# A nanobody against a DUF1330 protein from Mesorhizobium

An arginine sits on a helix of our target, a DUF1330 domain-containing protein from Mesorhizobium. Its side chain offers a partner a positive charge, hydrogen-bond donors and a flat surface to lie against. Our binder is a nanobody of 119 residues, numbered sequentially along the chain rather than by an antibody scheme. Every structure and binding verdict here comes from computation, not experiment.

The target: MSKKGYWMVMLTVTDPEGYQRYRDAIGDAVSSFGGRYLVRGGQVTNPEGSEFDRQVVVEFDSYETALSCYRSPAYQTALQNRLAASTGHFAIVEGA

The starting nanobody: QVQLVESGGGLVQAGGSLRLSCTASGRTSDIQFTAWFRQAPGKEREFLATVFFSDDAAYYMDSVKGRFTISRDKGKNTVYLQMDSLKPEDTAVYYCTALVFYPVSRRYWGQGTQVTVSS

Predicted complex (target, then binder):
């Protein structure tokens, strides 16, 4: 079986309206690269004290596809809204 | 903290070329990637091109692909946007940006440089 690729995101939204603009803008980019949301702001427990209260996991068919989606013009355009409206960490990770 | 200064804008006739420069200062070793945006009067800012410092991979909007080339000079902390085959619709203020991580991701913006393409 081929290894998947993942966006793994942990953040806190500081501007909900700005973050919604980011969410609205990335839908086409994520879907056009075949991304599937596995986690999208679900219930969270931070047992070791992280302050990030929103987690997102998107699965792609490969690490290369996940990276290409992040680097795409569509995602890079929308990224401005996320950076202005939230703080956190974004990783692109190959699966097992 | 990173400061970005754009230069190289100006007036050019349609079909002409310009090279924009973006020189970074401050904590430049923390820059992860840079990008160019533009904004025409009355329009929203538009992403144009990005270059990622880890592997020098570049990505372009379709409307400029083949006409614009982003590149960097590590020794001068400078990123360039070579713009060829310019059209009147390329008239805009061009902004350089840098994505910097420390301790969180933050995007820094230059003040912009005007490009005017006459028909």
């Amino acid at each position: 079986m081929s290894k998947k690729g993942y966006w793994m995101v942990m953040l806190t939204v500081t501007d909900p309206e700005g973050y919604q603009r980011y969410r609205d803008a990335i839908g086409d980019a994520v879907s056009s690269f075949g991304g599937r949301y596995l986690v999208r702001g679900g219930q969270v427990t931070n047992p070791e004290g992280s302050e990030f209260d929103r987690q997102v996991v998107v699965e792609f068919d490969s690490y290369e596809t996940a990276l290409s989606c992040y680097r795409s013009p569509a995602y890079q355009t929308a990224l401005q809204n996320r950076l202005a409206a939230s703080t956190g960490h974004f990783a692109i990770v190959e699966g097992a | 903290q990173v400061q970005l200064v754009e230069s190289g804008g100006g007036l050019v006739q349609a079909g002409g070329s310009l090279r924009l420069s973006c020189t970074a200062s401050g904590r430049t070793s923390d820059i992860q990637f840079t990008a160019w945006f533009r904004q025409a009067p009355g329009k929203e800012r538009e992403f144009l091109a990005t270059v990622f410092f880890s592997d020098d991979a570049a990505y372009y909007m379709d409307s400029v692909k083949g006409r614009f080339t982003i590149s960097r000079d590590k020794g001068k902390n400078t990123v360039y946007l070579q713009m060829d085959s310019l059209k009147p619709e390329d008239t805009a203020v061009y902004y350089c940006t840098a994505l910097v991580f420390y301790p969180v991701s933050r995007r820094y913006w230059g003040q912009g440089t005007q490009v005017t393409v006459s028909s």

That arginine is the target's R71, and in the starting model the binder's CDR2 surrounds it: F52 and Y59 lie against it, S54 hydrogen-bonds to it and D55 forms a salt bridge. The binder's F33, in CDR1, rests on the target's Y70, Q76 and L79. Framework residues cover the target's P73, Q76, T77 and Q80, while CDR3 reaches its L83 and the strand residue H89.

Each trial makes substitutions in the working design, the best so far, and is compared with it.

## CDR3 and the loops beside it

Does predicted binding go down after F101Y+S105A? No, it goes up. The binder's F101 lies against the target's H89, and tyrosine keeps that contact while adding a hydrogen bond. Position 105 only grazes the target's L83 and G88, as serine or as alanine. The new bond is a tempting explanation, but the substitutions arrive together, so neither can claim the gain. Both enter the working design.

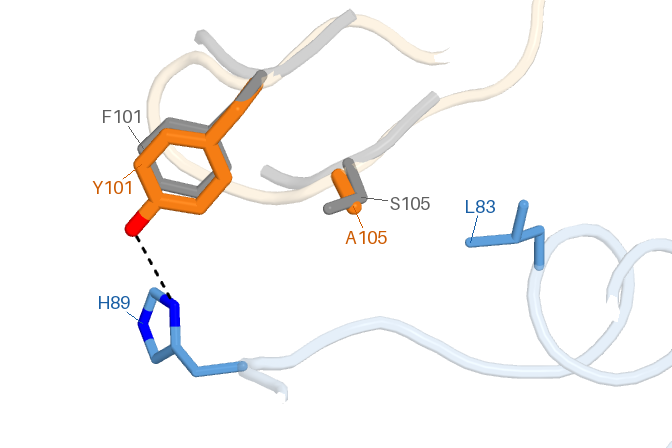
F101Y+S105A near the target's L83 and H89, with old side chains gray, new ones orange and target residues blue. The close-ups each come from a single predicted structure, whose polar contacts are dashed; the discussion ignores those that don't recur across predictions.

Where does F52T+Y59H belong: stronger, weaker or unchanged? It is predicted to be far weaker. Both original rings pack against the target's R71, and with a small threonine and a more polar histidine in their place, the model finds no convincing way to dock the binder. Losing aromatic cover for the arginine is a plausible cause. We keep the working design.

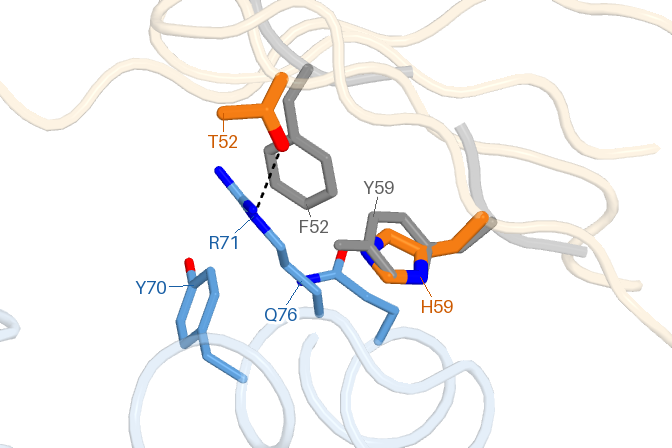
F52T+Y59H beside the target's Y70, R71 and Q76.

Would F33I+Y59F+Y101R+V104L outcompete the working design? No, it is predicted to lose by a wide margin. The substitutions reach the target's Y70 and L79 through position 33, R71 through 59, and the strand around H89 through 101 and 104. No reliable complex emerges, so we have no new contacts from which to assign blame.

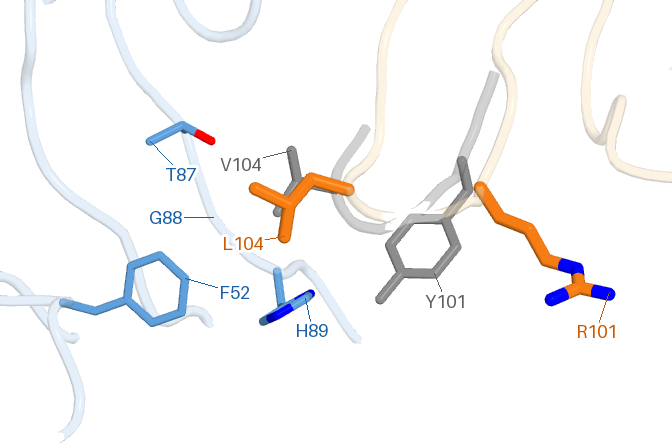
V104L and Y101R with the target's F52, T87, G88 and H89.

Could Y101G+R107Q weaken the interaction? Unlikely; the prediction is that it strengthens it. Glycine gives up both the packing and the hydrogen bond to the target's H89, so that bond is evidently dispensable. Glutamine keeps the arginine's contact with the target's L83, without the charge. Elsewhere, the binder's F37 now meets the target's Q80, and the binder's F52 reaches Y70. Perhaps a less bulky CDR3 lets the whole face settle closer. Both substitutions are carried forward.

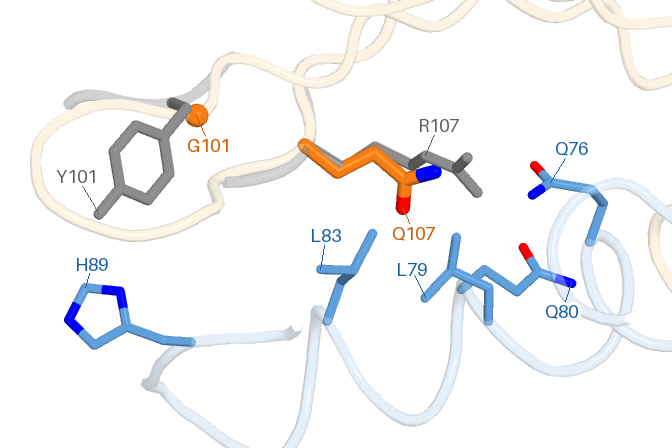
R107Q+Y101G with the target's Q76, L79, Q80, L83 and H89.

## Around the target's R71 and G88

Is modelled binding lower after F52Y+S54N+Y59F+V104T? Yes, much lower. The rings at 52 and 59 still lie on the target's R71, but 52 loses Y70, and N54 and T104 make no lasting contact. The binder's F33 also leaves the target's L79, and its F37 leaves Q80. Each substitution looks conservative, yet together they appear to loosen the fit well beyond their own positions.

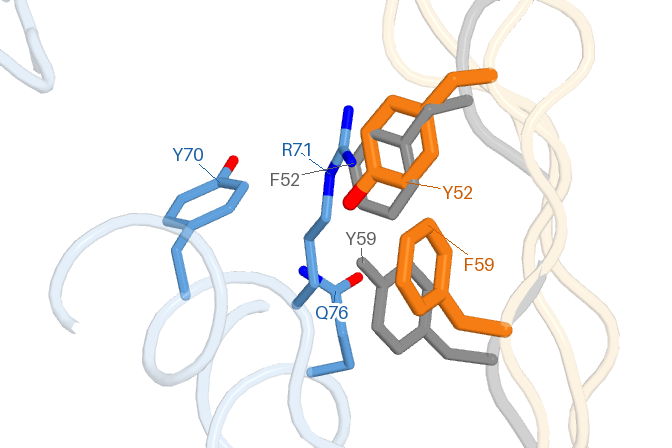
F52Y and Y59F near the target's Y70, R71 and Q76.

How would you sort A58T+V104G+A105S+Q107M: stronger, weaker or the same? Weaker, by prediction. Methionine at 107 adds the target's L79 to its contact with L83, as suits a greasy side chain. But glycine at 104 only brushes the G88 that valine packed against, and the recently gained contacts of the binder's F37 and F52 disappear. Position 58 stays off the target and 105 changes little. A local gain need not improve the whole interface.

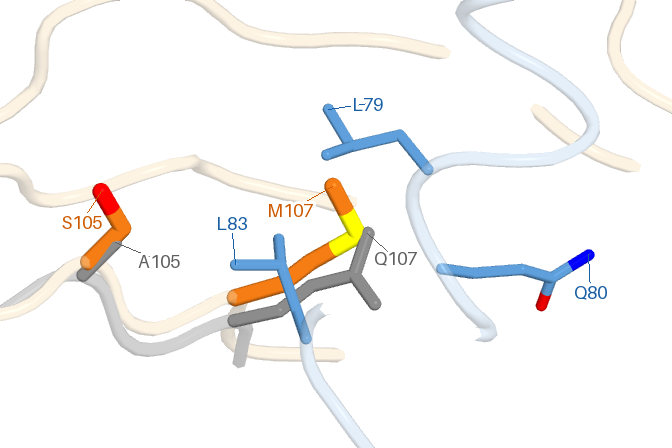
Q107M and A105S beside the target's L79, Q80 and L83.

Could F33K+V104T beat the working design to the target? Plausibly not; it is predicted to lose. Lysine trades the ring's packing on the target's Y70 and L79 for a hydrogen bond to Q76. Threonine stays on the target's G88 and adds a hydrogen bond to T87. Such bonds have to compete with water, and here they may not repay the lost nonpolar contact.

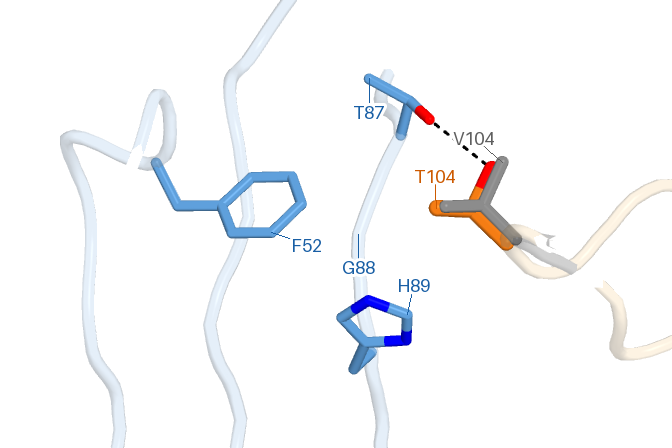
V104T with the target's F52, T87, G88 and H89.

Might S54K+Y59A loosen the complex? Yes, the model expects it to. Alanine scarcely reaches the target's R71, where tyrosine packed against it. Lysine makes no steady contact and puts a positive charge in the loop facing that arginine. The binder's T50 and F52 pick up the target's Q76, although F52 loses Y70. Leaving R71 less well partnered is a reasonable reading.

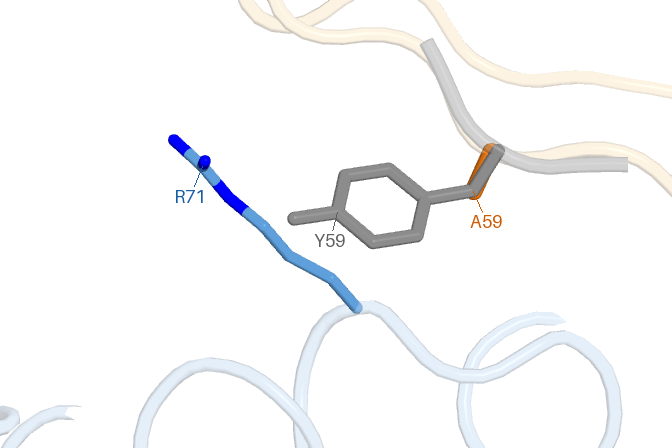
Y59A beside the target's R71.

Does computed binding fall with G101F+Y102G+V104T+A105S? Yes, sharply. Positions 101 and 102 have no steady hold on the target before or after. T104 keeps the target's G88 and adds the target's own F52, a loop residue, while S105 loses a faint touch on L83. These small shifts do not explain so large a drop.

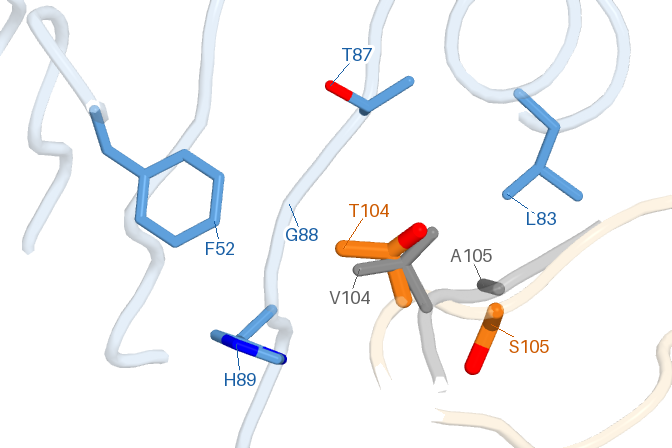
V104T and A105S with the target's F52, L83, T87, G88 and H89.

Stronger, weaker or level: which fits F33S+D55P+A57G+V104Y? Much weaker, in the model. Tyrosine at 104 spreads over the target's F52, T87, G88 and H89 and hydrogen-bonds to E51, and the binder's F52 gains Q76. However, S33 lets go of the target's Y70 and L79, and G57 loses a slight contact with R71. Proline at 55 packs on R71 and bonds to it through the backbone, but the salt bridge is gone. Broad contact at the strand apparently cannot make up for losses on the helices.

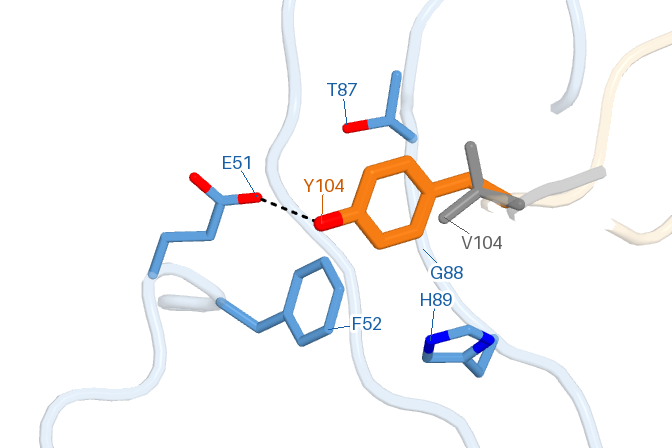
V104Y among the target's E51, F52, T87, G88 and H89.

## The target's L83 and the CDR2 face

Would T50D+L99F win out over the working design? No, it is expected to lose badly. The binder's T50 sits at the fringe of the target's R71 and Q76, and its L99 rests on L83. The variant has no credible docked arrangement. A partly buried charge at 50 or an oversized ring at 99 could each be responsible.

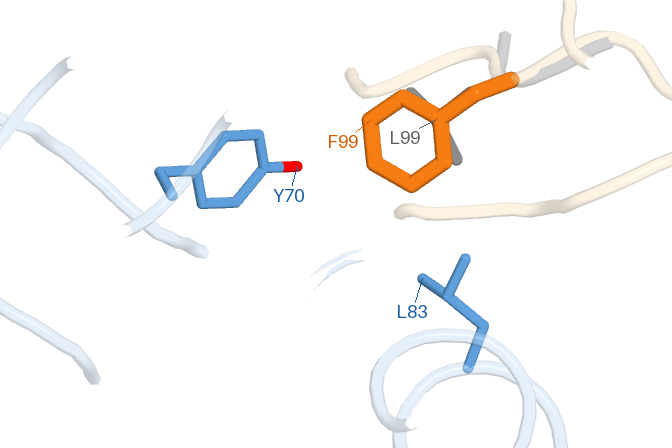
L99F, laid onto the earlier design's pose, near the target's Y70 and L83.

Is there a risk that T50S+L99T weakens binding? Yes, it is predicted to weaken it. These same positions now get smaller side chains: serine loses its light contact with the target, and threonine hardly reaches the target's L83. Leucine against leucine is a good nonpolar match, which a shorter, more polar residue probably cannot reproduce.

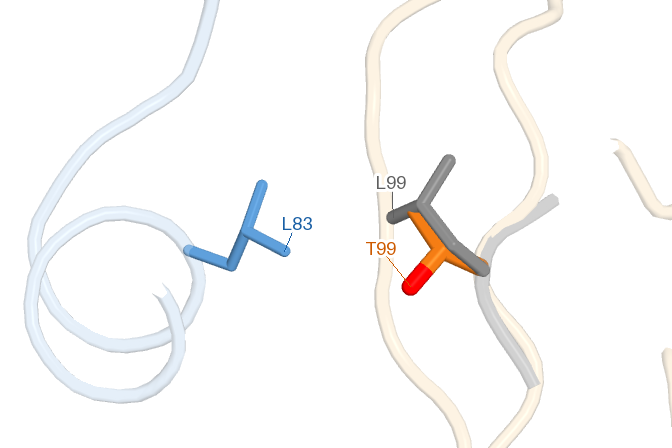
L99T beside the target's L83.

Does S54Y+Y59E bring predicted binding down? Yes, it does. Tyrosine at 54 both packs on the target's R71 and hydrogen-bonds to it. Glutamate at 59 lies against R71 but forms no salt bridge, despite its opposite charge. Meanwhile, the binder's F52 shifts from the target's Y70 to Q76. The contacts offer no clear reason for the decline.

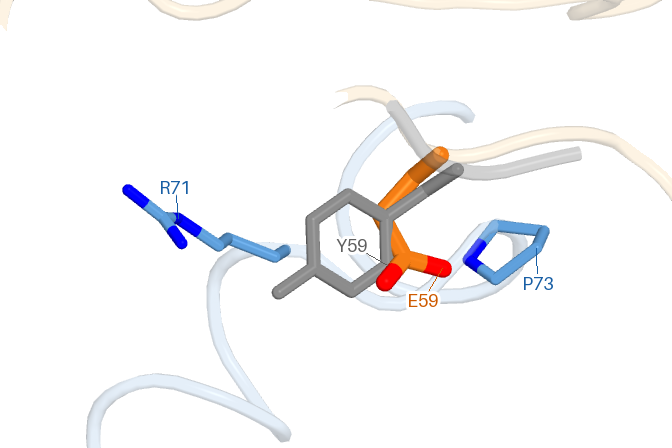
Y59E near the target's R71 and P73.

In which bin does T50L+F52Y+S54T+A105I go: stronger, weaker or no change? The prediction is far weaker. Every substitution adds bulk, in CDR2 near the target's R71 and at 105 near its L83 and G88. The model cannot place this binder with any confidence. Crowding is plausible, though we cannot say where.

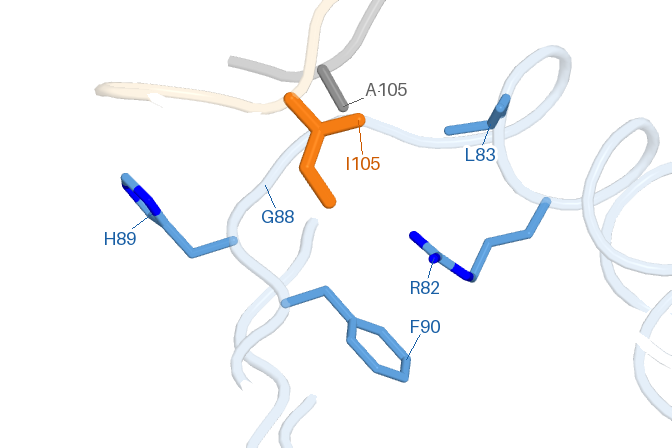
A105I with the target's R82, L83, G88, H89 and F90.

## CDR1, CDR3 and the target's helices

Would F33Y+Y59F displace the working design? No, it is predicted to fall far behind. One hydroxyl is added and another removed. Y33 hydrogen-bonds to the target's Y70 and still packs on it, but loses L79, while F59 remains on R71. Y59F has now appeared in three heavy losses, which makes it suspect, although it is never tested alone.

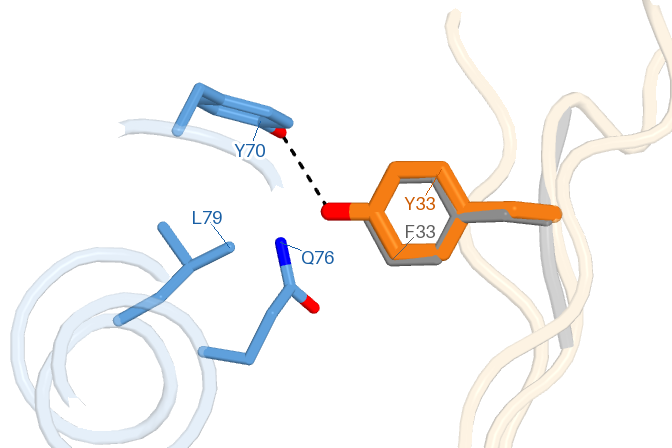
F33Y beside the target's Y70, Q76 and L79.

Could L99M+P103K hurt the interaction? Yes, the computed loss is large. Yet methionine still packs on the target's L83, and lysine grazes H89 just as proline did. The contacts leave this unexplained; leucine's branched shape or the new charge in the loop might matter.

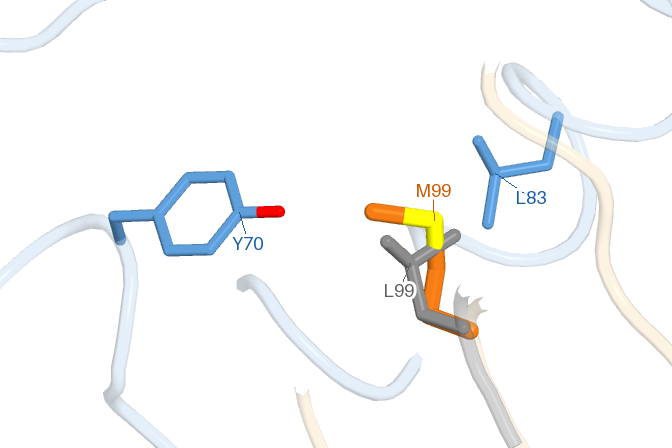
L99M near the target's Y70 and L83.

Does modelled binding drop after F33H+Y59S+Y102G+P103G? No, it rises. Histidine replaces packing on the target's Y70 and L79 with a hydrogen bond to Y70. Serine gives up packing on the target's R71 and bonds to its backbone, which alanine's side chain could not do. Position 102 stays off the target, and 103 still just brushes H89. The binder's V104 gains the target's F52, while the binder's F52 moves from Y70 to Q76. A more flexible CDR3 may help these contacts form, but no substitution is isolated. All four are kept.

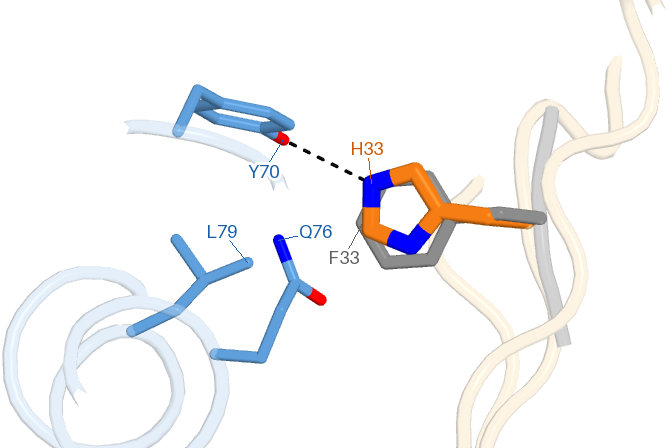
F33H with the target's Y70, Q76 and L79.

## The whole interface

This last variant is the best overall. It carries F33H+Y59S+F101G+Y102G+P103G+S105A+R107Q relative to the start, and is predicted to bind far better, with a confidently modelled interface.

The final nanobody: QVQLVESGGGLVQAGGSLRLSCTASGRTSDIQHTAWFRQAPGKEREFLATVFFSDDAASYMDSVKGRFTISRDKGKNTVYLQMDSLKPEDTAVYYCTALVGGGVARQYWGQGTQVTVSS

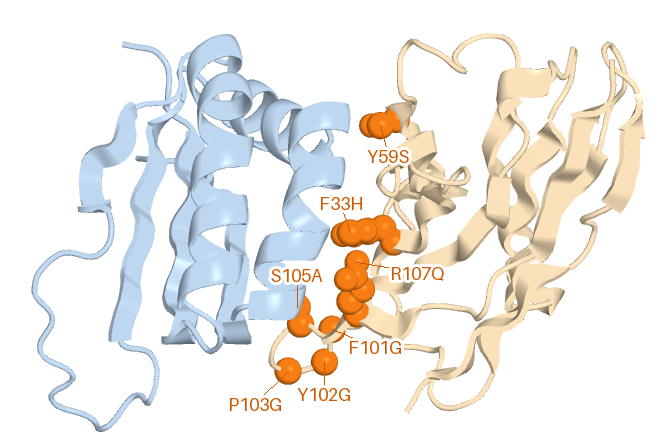
The final complex, with the target pale blue, the binder pale orange and side chains that differ from the start as orange spheres.

So what does this target want? Since substitutions always came in groups, the answers are inferences.

At the target's R71, the predictions favor a mixed set of binder partners: the ring of F52, a hydrogen bond from S54, the negative charge of D55, and a small S59 that bonds to the backbone. At the target's Y70 they favor a compact hydrogen-bonding ring, H33. The bond alone seems insufficient, since Y33 also makes it in a much poorer design.

Along the helices, the favored designs keep large nonpolar framework residues: F47 on the target's P73, Q76 and T77, M61 on P73, and F37 and W109 on Q80. The target's L83 is best served by leucine at 99, with a neutral Q107 alongside. At the strand, the predictions prefer small residues: V104 against the target's G88 and F52, A105 bonding backbone to backbone with G88, and glycines at 101 to 103, with no need for a grip on H89.

The predictions argue against replacing the binder's T50, F52, S54, L99 or V104, or putting phenylalanine at 59, since every variant that does so falls behind. They also warn against adding contacts at the strand at the expense of those on the helices.